The target is the bacterial NIF system FeS cluster assembly NifU C-terminal domain-containing protein.

Target sequence: MSLLDQVEAALDTIRPYLLTDGGNVSVEEITPENVVKLKLLGACGSCPMSIMTLKAGIEEAIKKAVPEITGVEAVNLTDIDDPNAVLPENLR

Starting nanobody, numbered sequentially along the chain: QVQLVESGGGLVQAGGSLRLSCAASGSTSRIRGMGWYRQAPGKQRELVAAITRNGIIVYADSVKGRFTLSRDNAKNTVYLQMNSLKPEDTAVYYCNVFEKDDYWGQGTQVTVSS

In silico complex, binder last:
């Protein structure tokens, strides 16, 4: 049973709780460093507060089920969370 | 690649019933869940009901006891039976299928008149 399969199984066990809270995620990839990268899905794609809450809980559940996992990151939050992001000159 | 075909919307009087269907085709082996969301004018899209790959069904509190989600495993099709419809159920209903990505139907209008 692959590491990806184990992480997906862990997500499936908590997914009903995620859906009830208005969020959903999928596994984008697992890095060679065993970091799970999550992609945001569902109705609350623009809800940063909910995402921060979901990420912490998701990481806890995944690490409990799959101790080899070193961390969890959300793929689509980097630009929102980076105050130093620079727009291309032709866009501003 | 997943394609969605929605049907079943329309106009109905309060207390009436409608049945929505959504059939998924294409690369369906990776689907992790299917369901329905809705969006009324001026409101955020909200979950109505979803079924996960392991068979767990989730409903919004506002529809519990009135709506029933079911899945035909052979056809990758979900059905939403909507009973005891109320004017506040008026919205565009969107089929949702998720795997690595979200896939969304075009939406079907449900209008419940008093």
């Amino acid at each position: 049973m692959s590491l990806l399969d184990q992480v997906e199984a862990a997500l499936d066990t908590i997914r009903p709780y995620l859906l009830t809270d208005g969020g959903n995620v999928s596994v984008e990839e697992i890095t060679p460093e065993n970091v799970v990268k999550l992609k945001l899905l569902g109705a609350c794609g623009s809800c940063p507060m909910s995402i921060m809450t979901l990420k912490a809980g998701i990481e806890e559940a995944i690490k409990k089920a799959v101790p080899e996992i070193t961390g969890v990151e959300a793929v689509n939050l980097t630009d929102i969370d980076d105050p130093n992001a620079v727009l291309p000159e032709n866009l501003r | 690649q997943v394609q969605l075909v929605e049907s079943g919307g329309g106009l109905v009087q309060a207390g009436g019933s409608l049945r929505l269907s959504c059939a998924a085709s294409g690369s369906t082996s990776r689907i992790r869940g299917m369901g329905w969301y809705r969006q009324a004018p001026g409101k955020q899209r909200e979950l109505v009901a979803a079924i996960t790959r392991n068979g767990i069904i989730v409903y919004a509190d506002s529809v519990k006891g009135r709506f029933t989600l079911s899945r035909d495993n052979a056809k990758n099709t979900v059905y939403l039976q909507m009973n005891s419809l109320k004017p506040e159920d008026t919205a565009v209903y969107y089929c949702n299928v998720f795997e690595k990505d979200d896939y969304w139907g075009q939406g079907t209008q449900v209008t419940v008149s008093s």

All structures and outcomes here were computed, and none was measured at the bench.

## Trial 1: position 102

Mutating aspartate 102 to tyrosine in CDR3 was predicted to reduce affinity. Asp102 had packed against the target's Leu41 and hydrogen-bonded to the backbone of Gly42. Tyr102 instead lay against the target's Leu19 and Asn24 and bonded to the Gly23 backbone. The whole binder sat differently, so the ring may have been hard to accommodate in the original pose. The starting design remained the reference, the best design so far.

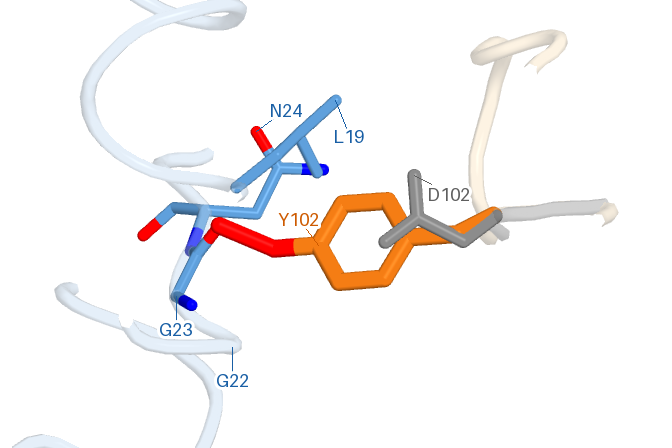
Aspartate 102 to tyrosine near target Leu19, Gly22, Gly23 and Asn24, with the old binder laid onto the new pose (old side chain gray, new one orange, target residues blue). Here and below, any dashes link polar atoms that lie close in one sampled model; the text goes by what most predictions agree on, which may be fewer bonds.

## Trial 2: position 100

Relative to the reference, lysine 100 to arginine in CDR3 seemed to leave predicted complex formation unaffected. Arg100 kept the backbone hydrogen bond to the target's Ser26 and the bond to the Glu28 backbone, losing only the lysine's packing against Glu28. Either long, basic side chain apparently suited this strand. The reference stayed.

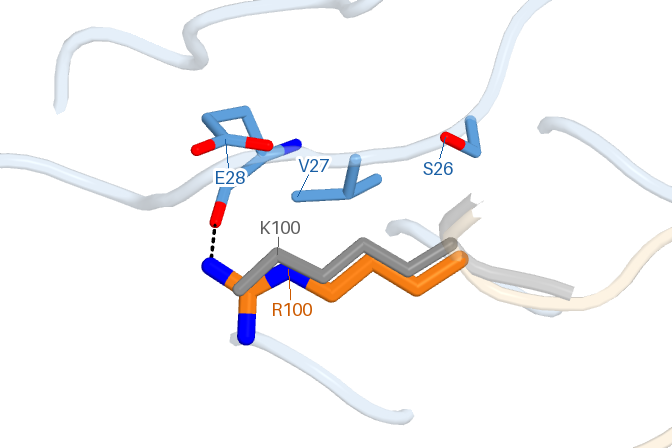
Lysine 100 to arginine beside target Ser26, Val27 and Glu28.

## Trial 3: position 100

The binder bearing lysine 100 to glutamine was expected to stick about as well as the reference. Gln100 retained the bond to the target's Ser26 and reached the backbones of Val27 and Glu28, while the binder's Arg53 picked up packing against target Asp12. A positive charge thus looked dispensable at position 100. Lysine was retained.

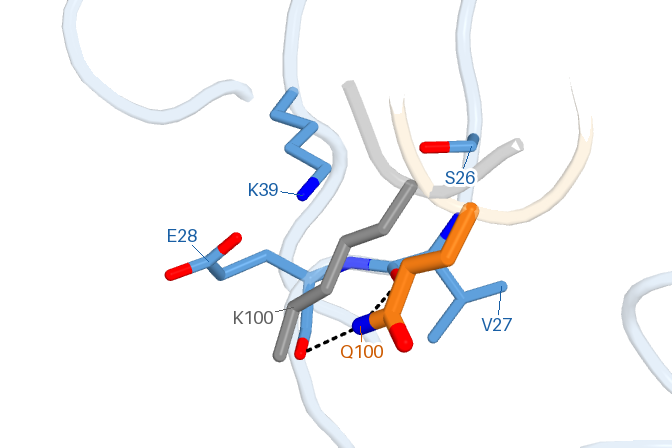
Lysine 100 to glutamine with target Ser26, Val27, Glu28 and Lys39.

## Trial 4: position 54

For asparagine 54 to histidine in CDR2, the computed verdict was an equivalent binder. Asn54 had only grazed the target's Asp12, whereas His54 packed against it and formed a hydrogen bond. Meanwhile, the binder's Phe98 lost contact with target Leu41, which may have offset the gain. The mutation was not kept.

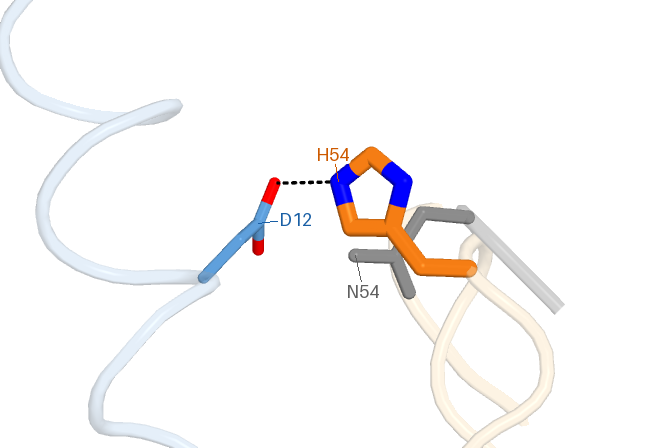
Asparagine 54 to histidine next to target Asp12.

## Trial 5: position 52

Threonine 52 to valine, also in CDR2, was predicted to enhance affinity. Thr52 had rested on the target's Arg15 alone, while Val52 nestled against Asp12, Arg15 and Pro16. Valine has nearly the shape of threonine, with a methyl in place of the hydroxyl, and probably better suited the proline ring and the nonpolar stems of the charged residues.

The binder's Asn54 now packed on target Asp12 and bonded to its backbone. Binder Arg32 gained packing against target Arg15 but lost its salt bridge to Glu8. This variant became the reference.

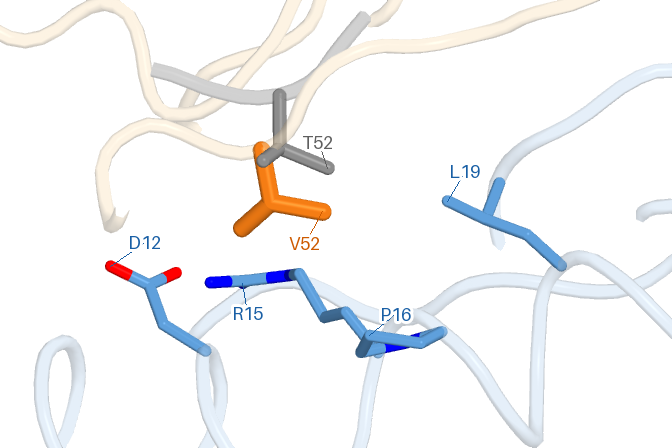
Threonine 52 to valine among target Asp12, Arg15, Pro16 and Leu19.

## Trial 6: position 52

Valine 52 to histidine appeared to strongly disfavor complex formation in the prediction. No reliable binding arrangement emerged, so there were no new contacts to read. Given how valine had fitted against the target's Asp12, Arg15 and Pro16, a larger polar ring probably lacked room. Val52 stayed.

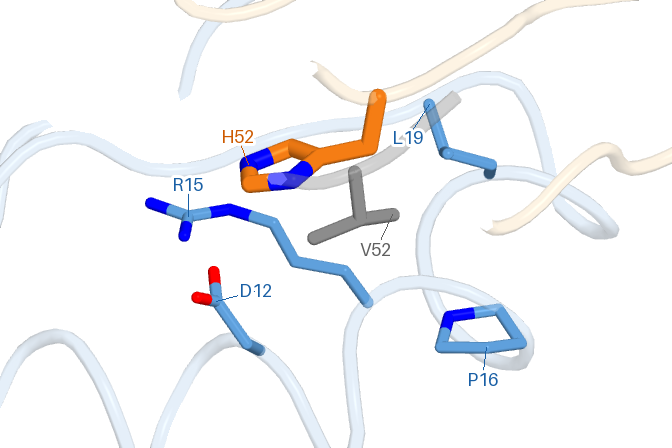
Valine 52 to histidine with target Asp12, Arg15, Pro16 and Leu19.

## Trial 7: position 101

With aspartate 101 to leucine in CDR3, the binder was expected to hold the target about as well as the reference. Asp101 had formed a salt bridge with the target's Lys39, and Leu101 found no lasting partner. The binder also lost the hydrogen bonds from Lys100 to target Ser26 and from Asp102 to target Gly42. In exchange, its Arg32 regained target Glu8 and its Phe98 reached target Leu19. These changes may have balanced, and the reference was unchanged.

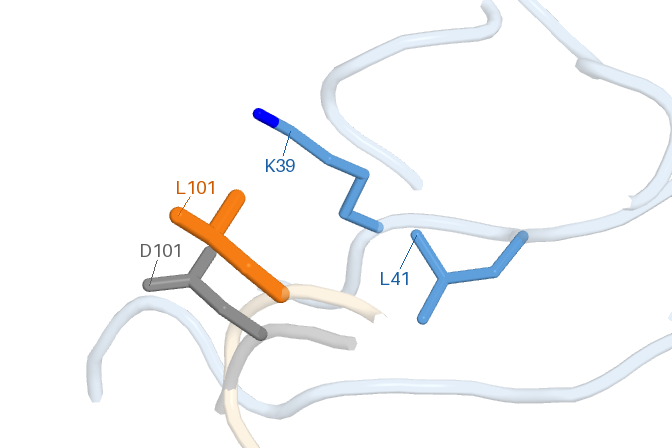
Aspartate 101 to leucine near target Lys39 and Leu41.

## Trial 8: position 58

The computed verdict on valine 58 to phenylalanine in CDR2 was a severely impaired binder. Val58 had packed against the target's Pro16, but the variant could not be placed with confidence. Phenylalanine is also hydrophobic, so its bulk against the helix was the likelier problem. The mutation was dropped.

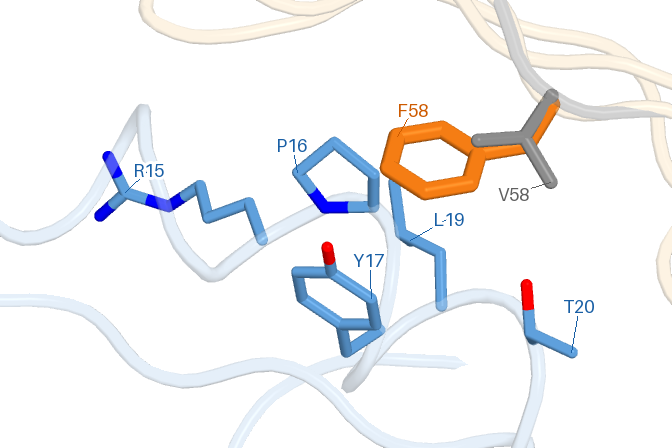
Valine 58 to phenylalanine, laid onto the earlier design's pose, with target Arg15, Pro16, Tyr17, Leu19 and Thr20.

## Trial 9: position 98

Phenylalanine 98 to arginine in CDR3 was predicted to reduce affinity sharply. Phe98 had lain against the target's Arg15 and Asn24, and the variant again had no dependable pose. Losing the flat hydrophobic ring and bringing a positive charge near Arg15 could both have contributed. Phe98 was retained.

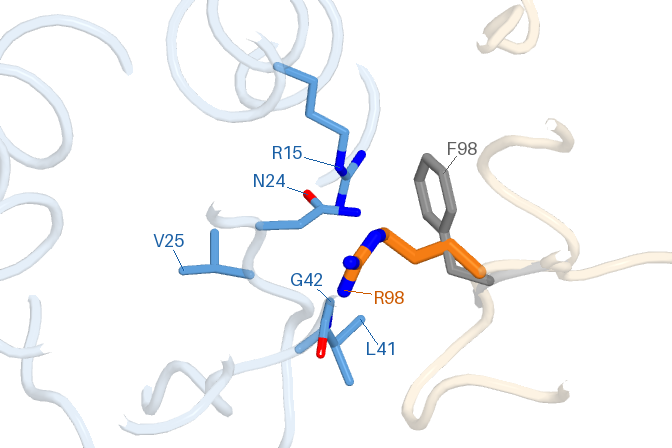
Phenylalanine 98 to arginine, laid onto the earlier design's pose, with target Arg15, Asn24, Val25, Leu41 and Gly42.

## Trial 10: position 54

Compared with the reference, asparagine 54 to leucine seemed to disfavor the modelled complex. Leu54 packed on the target's Asp12 and Thr13 but could not replace asparagine's hydrogen bond to the Asp12 backbone. The binder's Val52 also slipped off target Asp12 and Pro16, and its Arg32 traded packing on target Arg15 for the Glu8 salt bridge. The missing bond may have helped seat the loop, and Asn54 stayed.

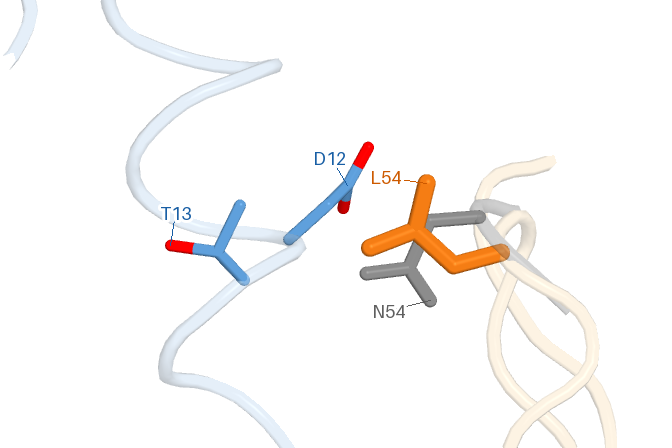
Asparagine 54 to leucine beside target Asp12 and Thr13.

## Trial 11: position 54

The binder carrying asparagine 54 to aspartate was expected to stick less well than the reference. Asp54 made no stable contact, and binder Val52 lost its packing on target Asp12. The binder's Arg32 again swapped target Arg15 for Glu8, and its Val58 gained target Leu19.

Aspartate cannot donate the hydrogen bond that asparagine did, and Asp12 would likely repel it. Together with the histidine and leucine results, this suggested a preference for a hydrogen-bond donor. The reference stood.

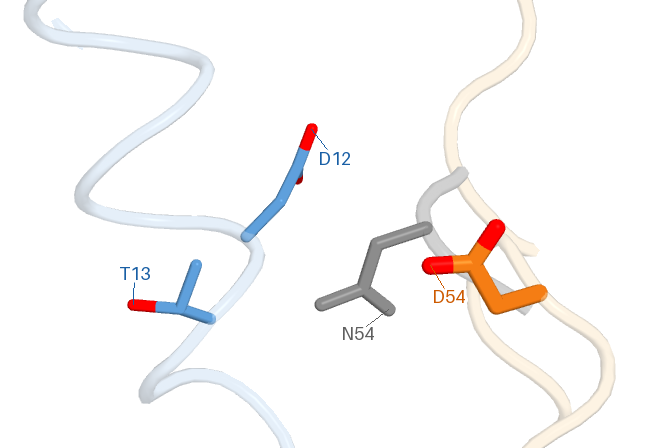
Asparagine 54 to aspartate beside target Asp12 and Thr13.

## Trial 12: position 100

For lysine 100 to arginine, now alongside Val52, the computed verdict was an equivalent binder. Arg100 kept the backbone bond to the target's Ser26 and replaced packing on Glu28 with a salt bridge. It also came close to the target's positive Lys39, which may have cancelled the benefit. Lys100 remained.

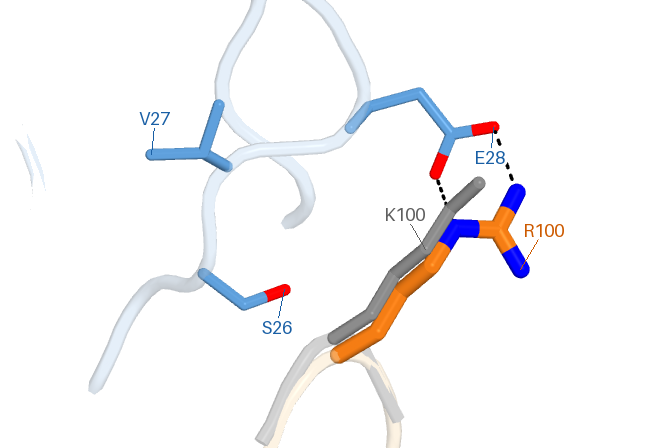
Lysine 100 to arginine with target Ser26, Val27 and Glu28.

## Trial 13: position 99

Glutamate 99 to tyrosine in CDR3 was predicted to be neutral for affinity. Glu99 had only brushed the target's Ser26 and Leu41, and Tyr99 merely skimmed Ser26. The binder's Arg32 regained target Glu8, while its Asp102 lost the bond to target Gly42. Position 99 looked peripheral, and the mutation was not carried forward.

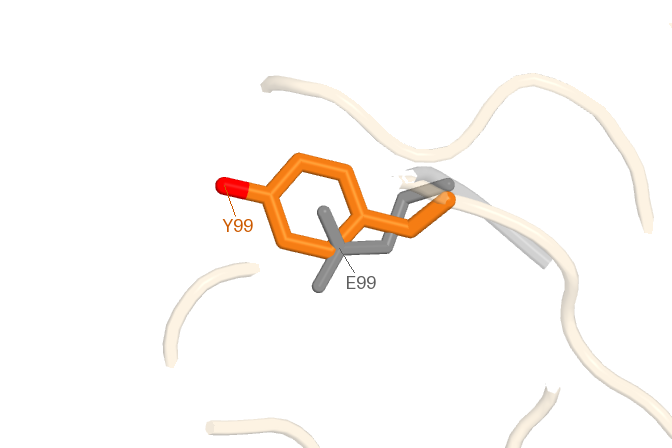
Glutamate 99 to tyrosine, with no target residue close enough to be drawn.

## Trial 14: position 102

Relative to the reference, aspartate 102 to asparagine seemed to favor complex formation in the prediction. Asp102 had packed on the target's Leu41 and bonded to the Gly42 backbone, yet Asn102 had no persistent contact. The binder's Phe98 gained target Ser26 and lost Arg15, and its Asp101 lost the salt bridge to target Lys39.

These contacts did not explain the improvement. Removing a charge without adding bulk may have helped against this acidic target, whereas the much larger tyrosine had come with a changed pose. This variant, carrying Val52 and Asn102, became the reference.

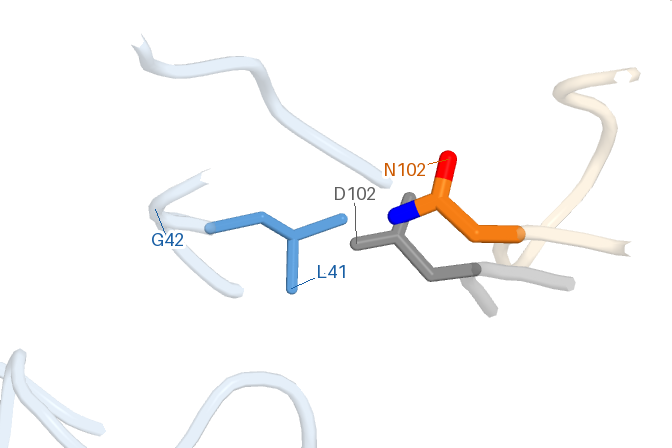
Aspartate 102 to asparagine near target Leu41 and Gly42.

## Trial 15: position 101

With aspartate 101 to leucine added to the new reference, the binder was expected to stick about equally well. Neither Asp101 nor Leu101 held a steady contact with the target, consistent with this position contributing little. Asp101 stayed.

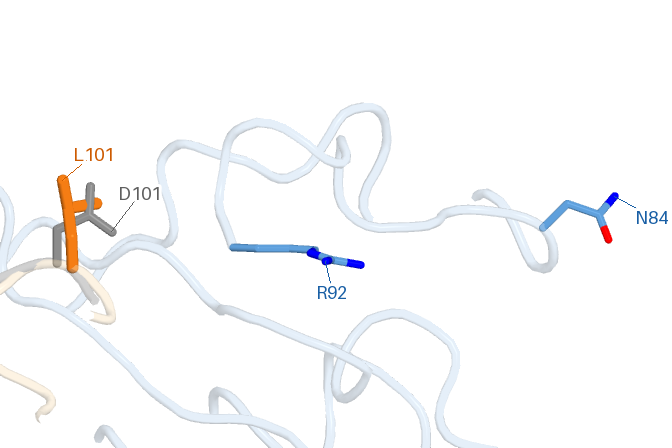
Aspartate 101 to leucine with target Asn84 and Arg92.

## Trial 16: position 30

For arginine 30 to tyrosine in CDR1, the computed verdict was an impaired binder. Arg30 had formed a salt bridge with the target's Asp5, and Tyr30 made no lasting contact in its place. Losing that charge pair was the likely cause, and Arg30 was retained.

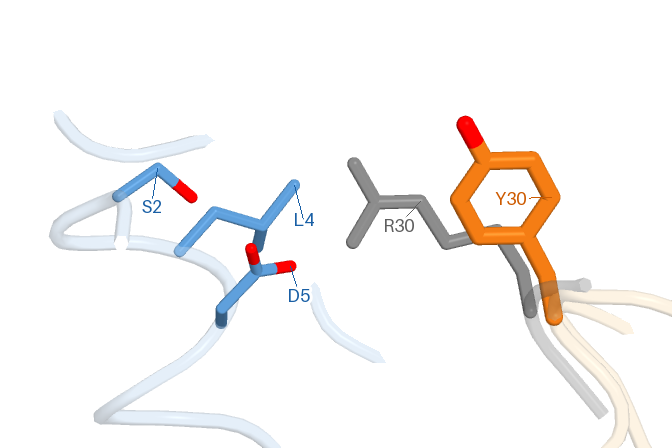
Arginine 30 to tyrosine near target Ser2, Leu4 and Asp5.

## What the predictions favor

The best design carried threonine 52 to valine and aspartate 102 to asparagine. It was predicted to bind far better than the start, with moderate confidence in the modelled interface.

Final sequence: QVQLVESGGGLVQAGGSLRLSCAASGSTSRIRGMGWYRQAPGKQRELVAAIVRNGIIVYADSVKGRFTLSRDNAKNTVYLQMNSLKPEDTAVYYCNVFEKDNYWGQGTQVTVSS

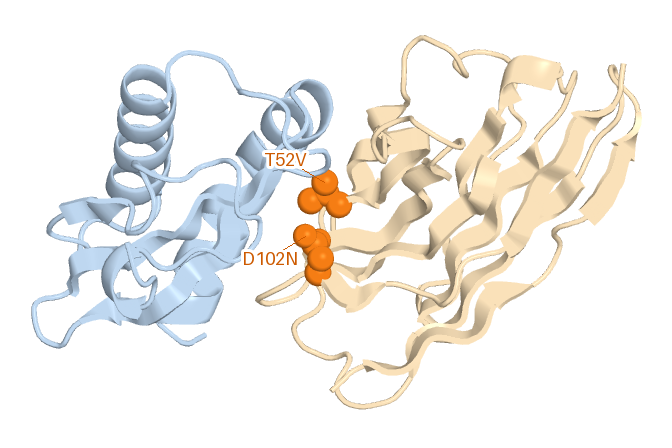
The whole final complex, with the target pale blue, the binder pale orange and the side chains that differ from the start as orange spheres.

Along the target's helical face, the predictions favored compact hydrophobic residues: binder Val52 against target Asp12, Arg15 and Pro16, and binder Val58 against Pro16. The binder's Ile56 and Leu47 also packed on target Pro16 and Leu19, respectively, but were never varied. The acidic residues were met by positive or polar partners, with binder Arg30 at target Asp5, and binder Arg32 (also never varied) and the hydrogen-bond donor Asn54 at target Asp12.

On the target's strands, binder Phe98 covered Asn24, Val25, Ser26 and Leu41. Binder position 100 bonded to target Ser26 through its backbone and accepted lysine, arginine or glutamine. Positions 99 and 101 tolerated the substitutions tried, while 102 did best with small, neutral asparagine.

The predictions argued most strongly against rings at binder positions 52 and 58 and arginine at 98. They also disfavored leucine or aspartate at 54, and tyrosine at 30 or 102.